# Design review: an antibody Fv against a HicB-like antitoxin

The target is a HicB-like antitoxin domain-containing protein, possibly a single domain of it: MQRIIKAEIYFDGESYCARTLDIDVFTQGKTLDEVIKNLKEAVALHLEDEVGYGLQGQSSILAMMEVAV

The starting Fv is: VH: QVQLVESGGGVVRPGRSLRLSCAASGFIINRMNMNWVRQAPGKGLEWVAYIRRGDGETYYRDSVKGRFTISRDDSKNTLYLQMNSLRTEDTAVYYCAREQRQYIAPDNEYYIMDVWGLGTTVTVSS VL: DIVMTQSPLSLSVTPGEPASISCRSSQSLLRKHGLYFLDWYLQKPGHSPQLLIYLLSVQRSGVPDRFSGSGSGTEYTLKISRVEAEDVGVYYCMQNLELSRTFGQGTKLEIK

Predicted complex (target, then binder):
């Protein structure tokens, strides 16, 4: 069973921020690459704490980012 | 599914003791910080006590220090609040609440009380 | 202890209209990287509290977009853009800066 975790990435004026929509994960980074790395780590740690972890296939993150033009 | 169920509330006279229990399911209790929060009838929320994940270091609000003891039994996945020398002002609904760590950044963390129990009622009256 | 003061203590709102709840702290809740350690809870009638917003403005998963938090310094605001019947209950702000957490007095939201 594959799980897709939806996330939003945005810049708050100081840092890149990421929050997940279906679970409670929030993280920040100074760069887009850093916040993506931190989000992957934070989500993995969150899922590790759930009972039944490892009973499904891989999890992935589907992220949306608002970019000002 | 994560669930917290409190029990052990009742009606007691001042000076007596009660022990509250909070049975946790859906997570391992010593992996999360745990709290007791109370609410007097018709009043707001008041934090009571905290026990840290892992090493079990404890902290208390000043008004309960020396009278209340928070603890957990990892083999039973259960949190406790031992309440001694009860006073009428301890009358409240007592909630247990778990904290989930937010990994904001390396070396930066925040804890949120994401799951609460239904509460157990303690009434201290003569 | 950090004192948290809410206003108003009671609010009656027509369905579909906005609502705004203020919370003031006795000292700044600002910490690392521009984050304020301030959370908002809703306690619906007959229920235990539920977390709505944490770190001032981060919506908890499953919380409708009509709920938003903002603020700076020592003043913080929870806004509901269009109040619905399910929003009734008591709203609490909580400082999460110190382990000895403290809550505001609560703001009761009613539908008129």
């Amino acid at each position: 069973m594959q799980r897709i975790i939806k996330a939003e990435i945005y810049f708050d004026g100081e840092s890149y921020c990421a929050r997940t929509l279906d679970i409670d994960v929030f993280t920040q980074g100074k760069t887009l690459d850093e916040v993506i790395k931190n989000l992957k780590e934070a989500v993995a740690l969150h899922l590790e704490d759930e009972v039944g972890y490892g009973l499904q296939g891989q999890s992935s993150i589907l992220a949306m980012m608002e970019v000002a033009v | 599914q994560v669930q917290l169920v409190e029990s052990g509330g009742g009606v007691v006279r001042p000076g007596r003791s009660l022990r509250l229990s909070c049975a946790a399911s859906g997570f391992i209790i010593n992996r999360m910080n745990m709290n007791w929060v109370r609410q007097a009838p018709g009043k707001g929320l008041e934090w009571v006590a905290y026990i840290r994940r892992g090493d079990g270091e404890t902290y208390y609000r000043d008004s309960v220090k020396g009278r209340f003891t928070i603890s957990r039994d990892d083999s039973k996945n259960t949190l406790y609040l031992q309440m001694n020398s009860l006073r009428t002002e301890d009358t409240a609904v007592y909630y247990c609440a778990r904290e989930q760590r937010q990994y904001i950044a390396p070396d930066n963390e925040y804890y949120i009380m994401d799951v609460w129990g239904l509460g157990t009622t303690v009434t201290v009256s003569s | 202890d950090i004192v948290m003061t809410q206003s108003p203590l009671s609010l009656s709102v027509t369905p579909g209209e906005p609502a705004s709840i203020s919370c003031r702290s006795s000292q700044s809740l600002l910490r690392k990287h521009g984050l304020y350690f301030l959370d908002w809870y809703l306690q619906k009638p007959g229920h235990s509290p539920q977390l709505l917003i944490y770190l001032l403005s981060v919506q908890r998963s499953g919380v409708p977009d009509r709920f938003s938090g903002s603020g700076s310094g020592t003043e913080y605001t929870l806004k509901i853009s269009r109040v619905e019947a399910e929003d009734v209950g008591v709203y609490y702000c909580m400082q999460n800066l110190e382990l000895s957490r403290t809550f505001g007095q609560g703001t009761k939201l009613e539908i008129k």

The site spans a loop and strand from Arg19 to Gln28 and a helical face from Asn38 to Asp49, with Glu14, Ser15 and Val51 nearby. Antibody residues are marked heavy or light and numbered sequentially along each chain; unmarked residues belong to the target. All structures and outcomes here are computed predictions and may not reflect real binding.

Each round is compared with the reference, the best design so far, beginning with the starting Fv. Mutations carry forward only where stated.

## CDR-L2 and the target strand

In round 1, engineered into the reference, the light Ser61 to Asn mutation is predicted to loosen binding. Serine rests against Asp22 and Ile23 and hydrogen bonds to Asp24 through both side chain and backbone. Asparagine keeps only the backbone bond and turns to Leu21, while heavy Ile104 loses contact with Phe26. A poorer fit along the loop may be responsible.

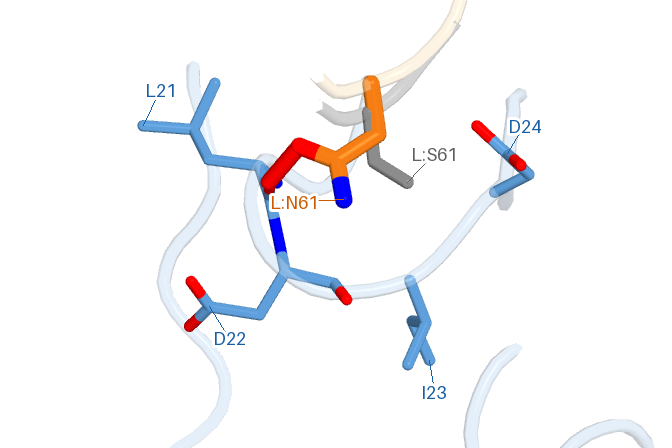
Light Ser61 to Asn beside Leu21 through Asp24, with the old side chain gray, the new one orange and target residues blue. Throughout, dashed lines are the polar contacts of just the one model drawn; a bond that most other predictions lack is treated as absent in the text.

In round 2, heavy Ile104 to Leu gives a predicted affinity that is conserved. Leucine retains the Phe26 contact and the backbone bond to Thr27, but gives up the packing and backbone pairing with Gln28. An aliphatic side chain against Phe26 may suffice in this setting. The reference keeps isoleucine.

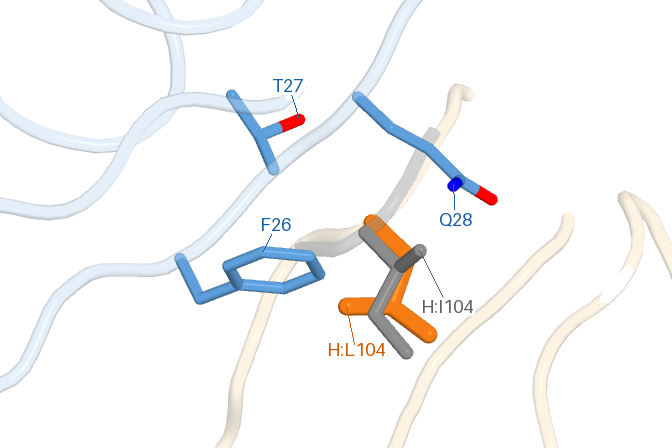
Heavy Ile104 to Leu with Phe26, Thr27 and Gln28.

## The helix at His46 and Asp49

In round 3, heavy Met32 to Phe with light Leu56 to Asn appears beneficial to modelled binding. Phenylalanine in CDR-H1 lies against Asp49 as methionine does, perhaps offering a broader, stiffer surface. Light position 56 has no consistent target contact before or after. Neither mutation can be credited alone, and both carry forward.

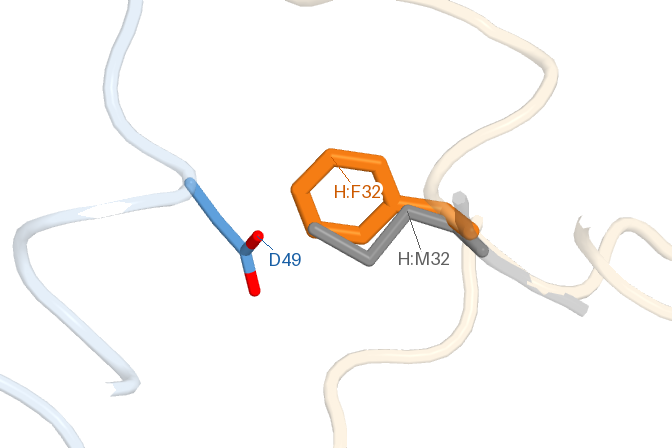
Heavy Met32 to Phe beside Asp49.

In round 4, heavy Gln100 to Leu is predicted to render the Fv a more potent binder. This CDR-H3 position loses its hydrogen bond to His46 but still lies against that residue and now reaches Asp24. Heavy Arg31 gains a bond to the Glu48 backbone, and light Arg60 loses its packing against Asp24. Nonpolar contact seems to suit His46 better than a polar partner does. Leucine carries forward.

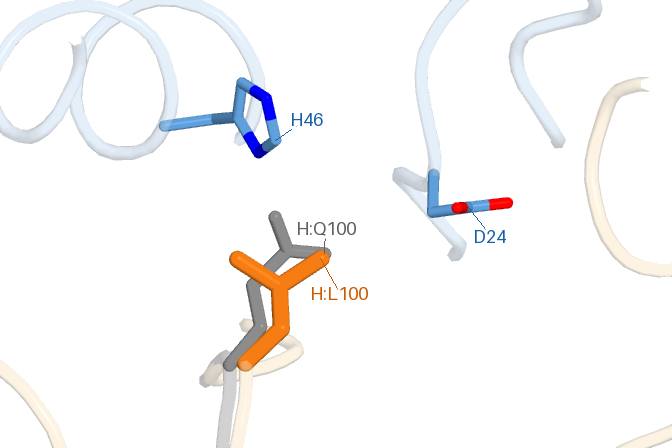
Heavy Gln100 to Leu with Asp24 and His46.

## Around Asp24 and Phe26, and out to the rim

In round 5, the heavy Gln102 to Trp mutation sharply loosens predicted binding. Glutamine hydrogen bonds to the backbone of Asp24 and Phe26, whereas the variant cannot be placed reliably on the target. The indole is plausibly too bulky to sit so close to the target's main chain.

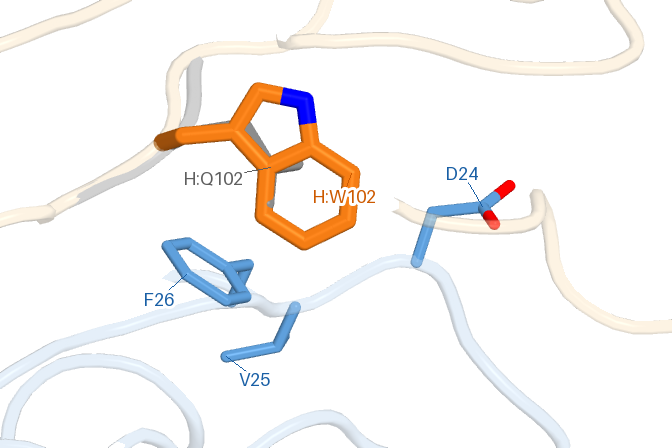
Heavy Gln102 to Trp with Asp24, Val25 and Phe26.

In round 6, light Tyr54 to Phe and light Arg60 to Phe give a computed affinity that is severely compromised. In the reference, the framework tyrosine leans on Phe26 and the arginine forms a salt bridge with Asp24. The variant has no dependable binding geometry. Losing the charge pair is a likely cause, though the missing hydroxyl may also matter.

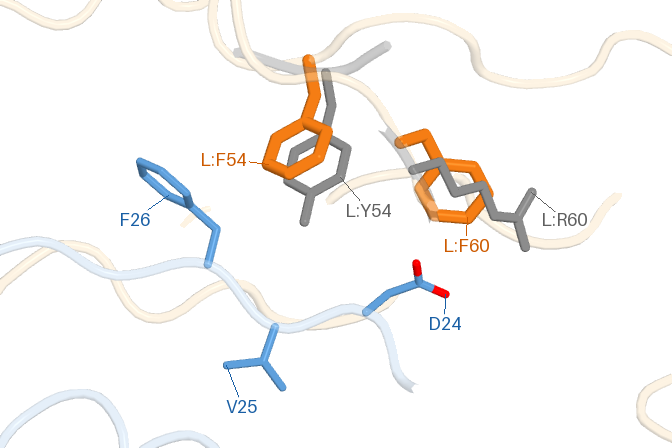
Light Tyr54 to Phe and light Arg60 to Phe near Asp24, Val25 and Phe26.

In round 7, heavy Gly26 to Ser appears inconsequential for predicted binding. Either residue only grazes Val51, so a small side chain at this edge of CDR-H1 probably has little to engage. Glycine stays.

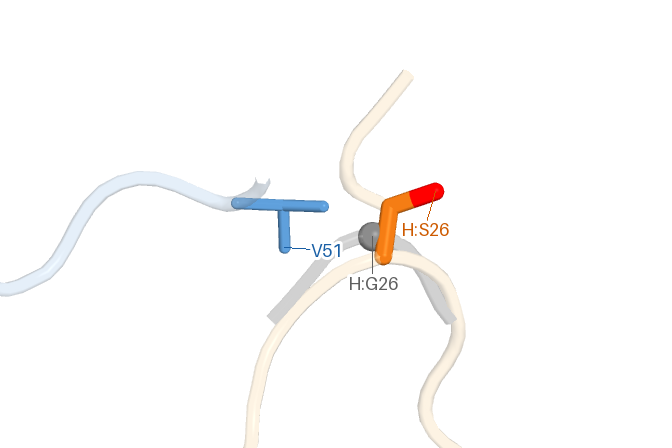
Heavy Gly26 to Ser near Val51.

In round 8, heavy Tyr103 to Arg with light Ser61 to Lys renders the Fv more potent in predicted binding. Arginine keeps tyrosine's contact with Leu45 but loses Ala42 and the backbone bond to Thr27. Lysine trades serine's side-chain hydrogen bond for packing against Asp24, keeping the backbone bond and the contacts with Asp22 and Ile23.

Elsewhere, light His33 gains a backbone bond to Gln28, light Arg60 settles against Asp24 again, heavy Ile104 swaps its Thr27 bond for packing, and heavy Arg31 releases Glu48. Added positive charge may suit this acidic site, although neither new residue forms a salt bridge. Both carry forward, with their separate contributions unknown.

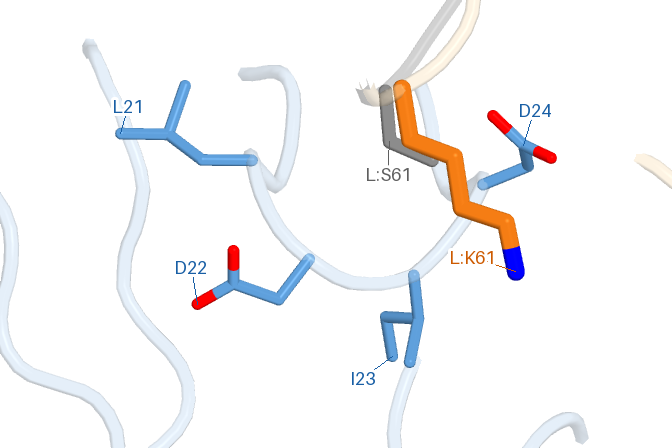
Light Ser61 to Lys beside Leu21 through Asp24.

In round 9, heavy Ile28 to Pro and light Val58 to Ala are expected to loosen binding. Valine touches both Arg19 and Phe26, while the shorter alanine reaches only Phe26. Heavy position 28 makes no lasting contact either way, but proline could reshape CDR-H1, so either mutation may bear the cost.

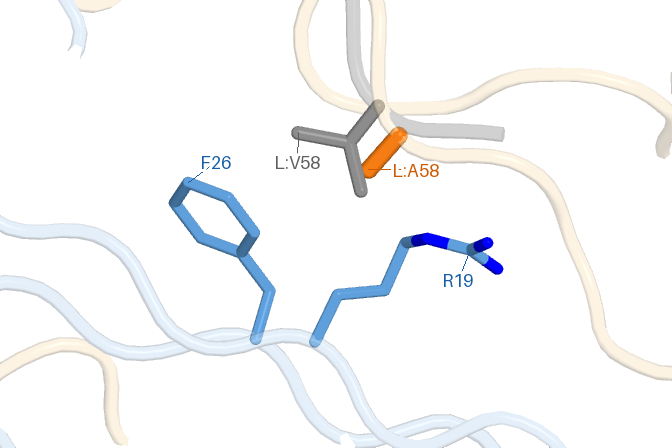
Light Val58 to Ala with Arg19 and Phe26.

In round 10, light Tyr54 to Trp and light Lys61 to Asn give a modelled affinity that is compromised. Tryptophan adds Val25 to the Phe26 contact. Asparagine gains a bond to the Asp22 backbone but loses the packing against Ile23 and Asp24. Heavy Arg101 meets Leu45, and heavy Asp114 no longer sits near the like-charged Asp24. The resemblance to round 1 points toward asparagine without clearing tryptophan.

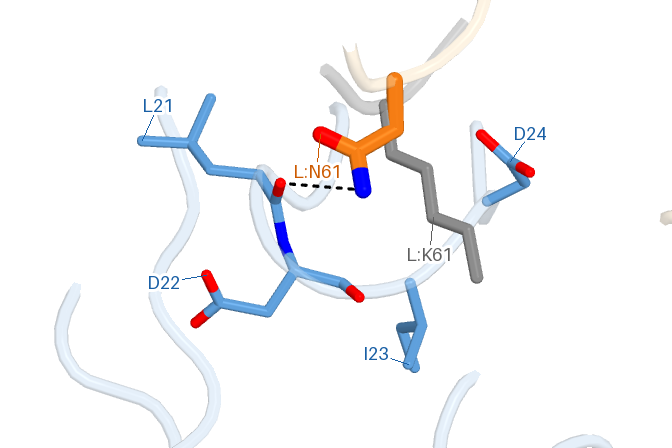
Light Lys61 to Asn beside Leu21 through Asp24.

## CDR-H3 and its neighbours

In round 11, heavy Ile104 to Trp with light Arg60 to Asn appears highly detrimental to predicted binding. No trustworthy complex emerges. Tryptophan may crowd the strand where isoleucine fits along Phe26, Thr27 and Gln28, and neutral asparagine cannot replace the salt bridge to Asp24.

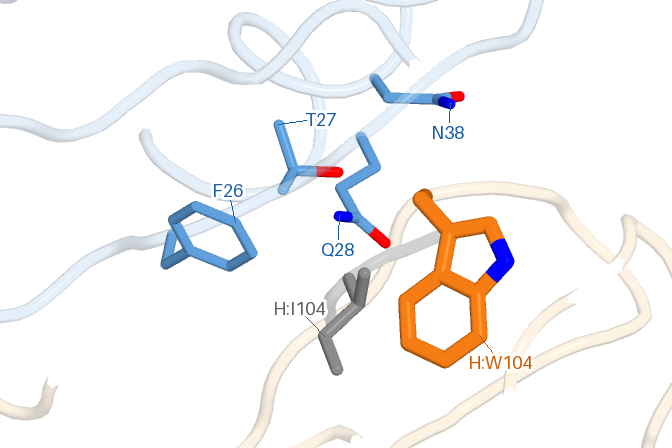
Heavy Ile104 to Trp with Phe26, Thr27, Gln28 and Asn38.

In round 12, heavy Leu100 to His is predicted to render the Fv a less potent binder. Histidine keeps the His46 contact and adds packing and a hydrogen bond with Asp49. Heavy Arg101 reaches Leu45, and heavy Asp114 moves clear of Asp24. These contacts do not explain the decline, which may reflect the cost of burying a polar group.

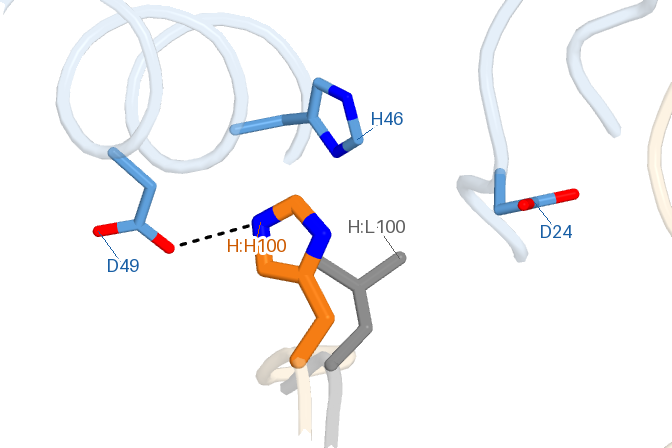
Heavy Leu100 to His with Asp24, His46 and Asp49.

In round 13, heavy Arg101 to Gln and light Tyr54 to Asp greatly loosen computed binding. The variant's placement is uncertain. The original arginine only brushes Leu45, whereas the tyrosine lies against Phe26. Removing that ring and making the Fv more negative opposite an acidic site could both contribute.

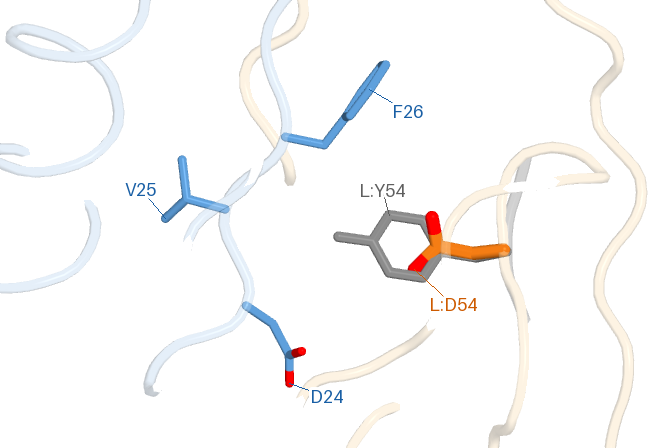
Light Tyr54 to Asp, laid onto the earlier design's pose, with Asp24, Val25 and Phe26.

In round 14, heavy Ile104 to Leu and heavy Pro106 to Gly give a predicted affinity that is badly compromised. Leucine holds Phe26 but loses Thr27 and Gln28, including the backbone pairing, and glycine loses proline's faint contact with Asn38 and Glu41. New backbone bonds from heavy Arg103 to Thr27 and light Gly34 to Glu14 do not compensate, nor does heavy Ala105 meeting Gln28. Since leucine alone is tolerated in an earlier reference, added loop flexibility from glycine is the likelier cause.

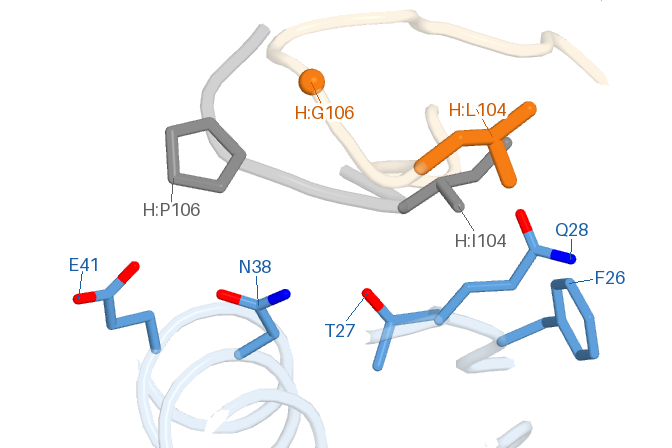
Heavy Ile104 to Leu and heavy Pro106 to Gly with Phe26 through Gln28, Asn38 and Glu41.

In round 15, heavy Phe32 to Gln with heavy Leu100 to Arg appears detrimental to modelled binding. Glutamine replaces packing against Asp49 with a hydrogen bond, and arginine lies against His46 as leucine does. The paired result is consistent with this patch preferring nonpolar partners.

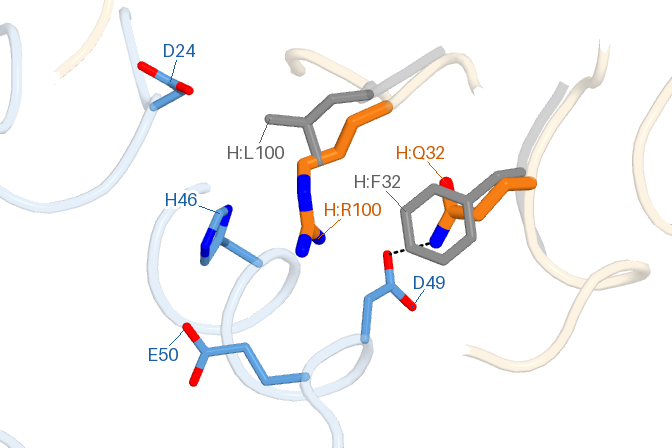
Heavy Leu100 to Arg and heavy Phe32 to Gln with Asp24, His46, Asp49 and Glu50.

## The acidic loop and adjoining strands

In round 16, heavy Gly26 to Tyr with light Arg60 to Phe renders the Fv far less potent in predicted binding. Tyrosine, like glycine, only skims Val51. Phenylalanine still touches Asp24 but cannot pair with its charge, and light Gln59 loses its backbone bond to Arg19. Light Lys61 takes up a salt bridge to Asp24, apparently without making up for the arginine.

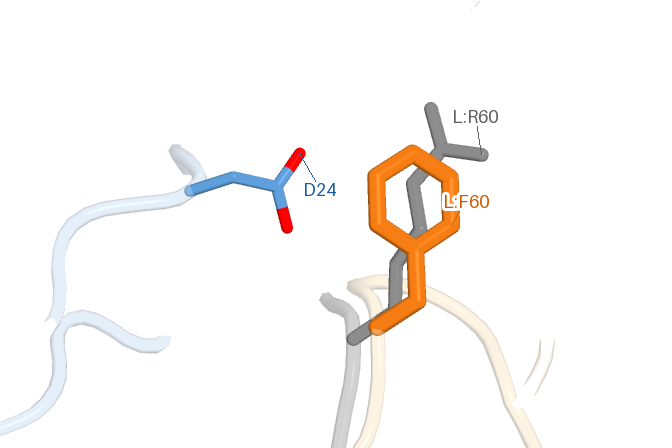
Light Arg60 to Phe beside Asp24.

In round 17, heavy Gln102 to Ile and light Lys61 to His are predicted to preserve binding. Isoleucine replaces glutamine's hydrogen bonds with packing against Asp24 and Phe26. Histidine keeps lysine's contacts and adds a hydrogen bond to Asp24, which heavy Asp114 no longer approaches. Both mutations may be tolerated, or their effects may cancel. The reference is unchanged.

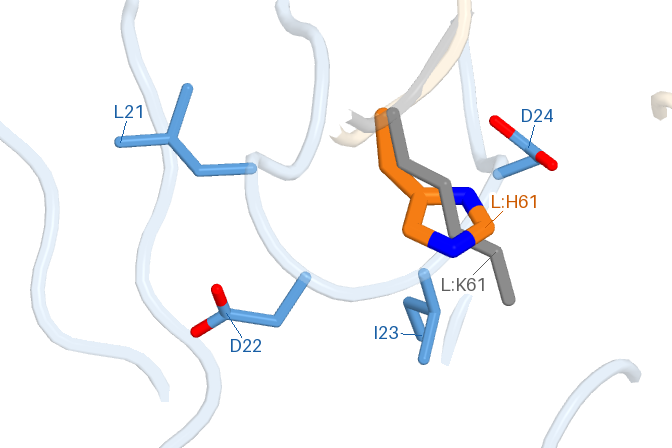
Light Lys61 to His beside Leu21 through Asp24.

In round 18, heavy Ala105 to Met and light Gln59 to Tyr give a lower predicted affinity. Alanine scarcely reaches Gln28 and Asn38, while methionine presses against Gln28 and Gly29. Tyrosine keeps the backbone bond to Arg19 and adds packing there. Heavy Arg103 and heavy Ile104 gain backbone bonds to Thr27, though the latter loses its packing against it. The contacts leave the decline unexplained.

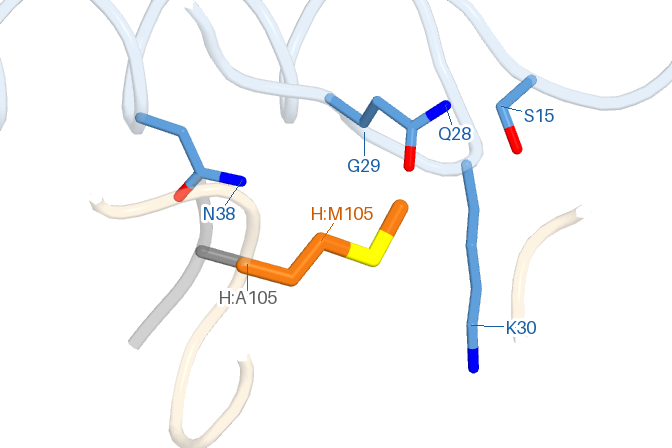
Heavy Ala105 to Met with Ser15, Gln28, Gly29, Lys30 and Asn38.

## The interface as a whole

The best design is the round 8 variant, predicted to bind far better than the starting Fv. It carries heavy Met32 to Phe, heavy Gln100 to Leu, heavy Tyr103 to Arg, light Leu56 to Asn and light Ser61 to Lys.

Its sequence is: VH: QVQLVESGGGVVRPGRSLRLSCAASGFIINRFNMNWVRQAPGKGLEWVAYIRRGDGETYYRDSVKGRFTISRDDSKNTLYLQMNSLRTEDTAVYYCARELRQRIAPDNEYYIMDVWGLGTTVTVSS VL: DIVMTQSPLSLSVTPGEPASISCRSSQSLLRKHGLYFLDWYLQKPGHSPQLLIYLNSVQRKGVPDRFSGSGSGTEYTLKISRVEAEDVGVYYCMQNLELSRTFGQGTKLEIK

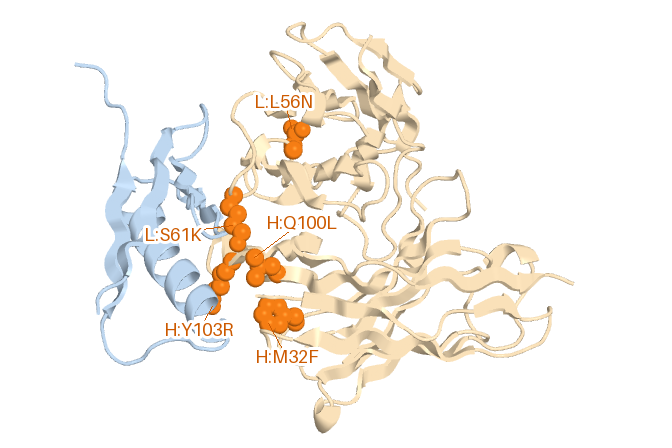
The final complex, with the target pale blue, the Fv pale orange and side chains that differ from the start as orange spheres.

The predictions favor a hydrophobic cluster around Phe26, formed by heavy Ile104 and the light chain's Leu35, Tyr54, Leu55 and Val58. Along the strand, they favor an aliphatic residue at heavy 104, probably proline at heavy 106, and a medium-sized residue such as glutamine at heavy 102. On the helix, leucine at heavy 100 has the clearest support, while heavy Phe32 and heavy Arg103 are supported only through paired mutations.

At the acidic loop, the predictions favor light Arg60 paired with Asp24: every variant lacking it fares far worse, although each carries another mutation. Light 61 does best with a side chain that lies along Asp22 and Ile23, such as lysine or possibly histidine.

They argue most directly against tryptophan at heavy 102, polar residues at heavy 100 and asparagine at light 61. Paired mutations also caution against tryptophan at heavy 104, glycine at heavy 106 and aspartate at light 54. On this target, extra contacts alone are a poor guide to predicted affinity.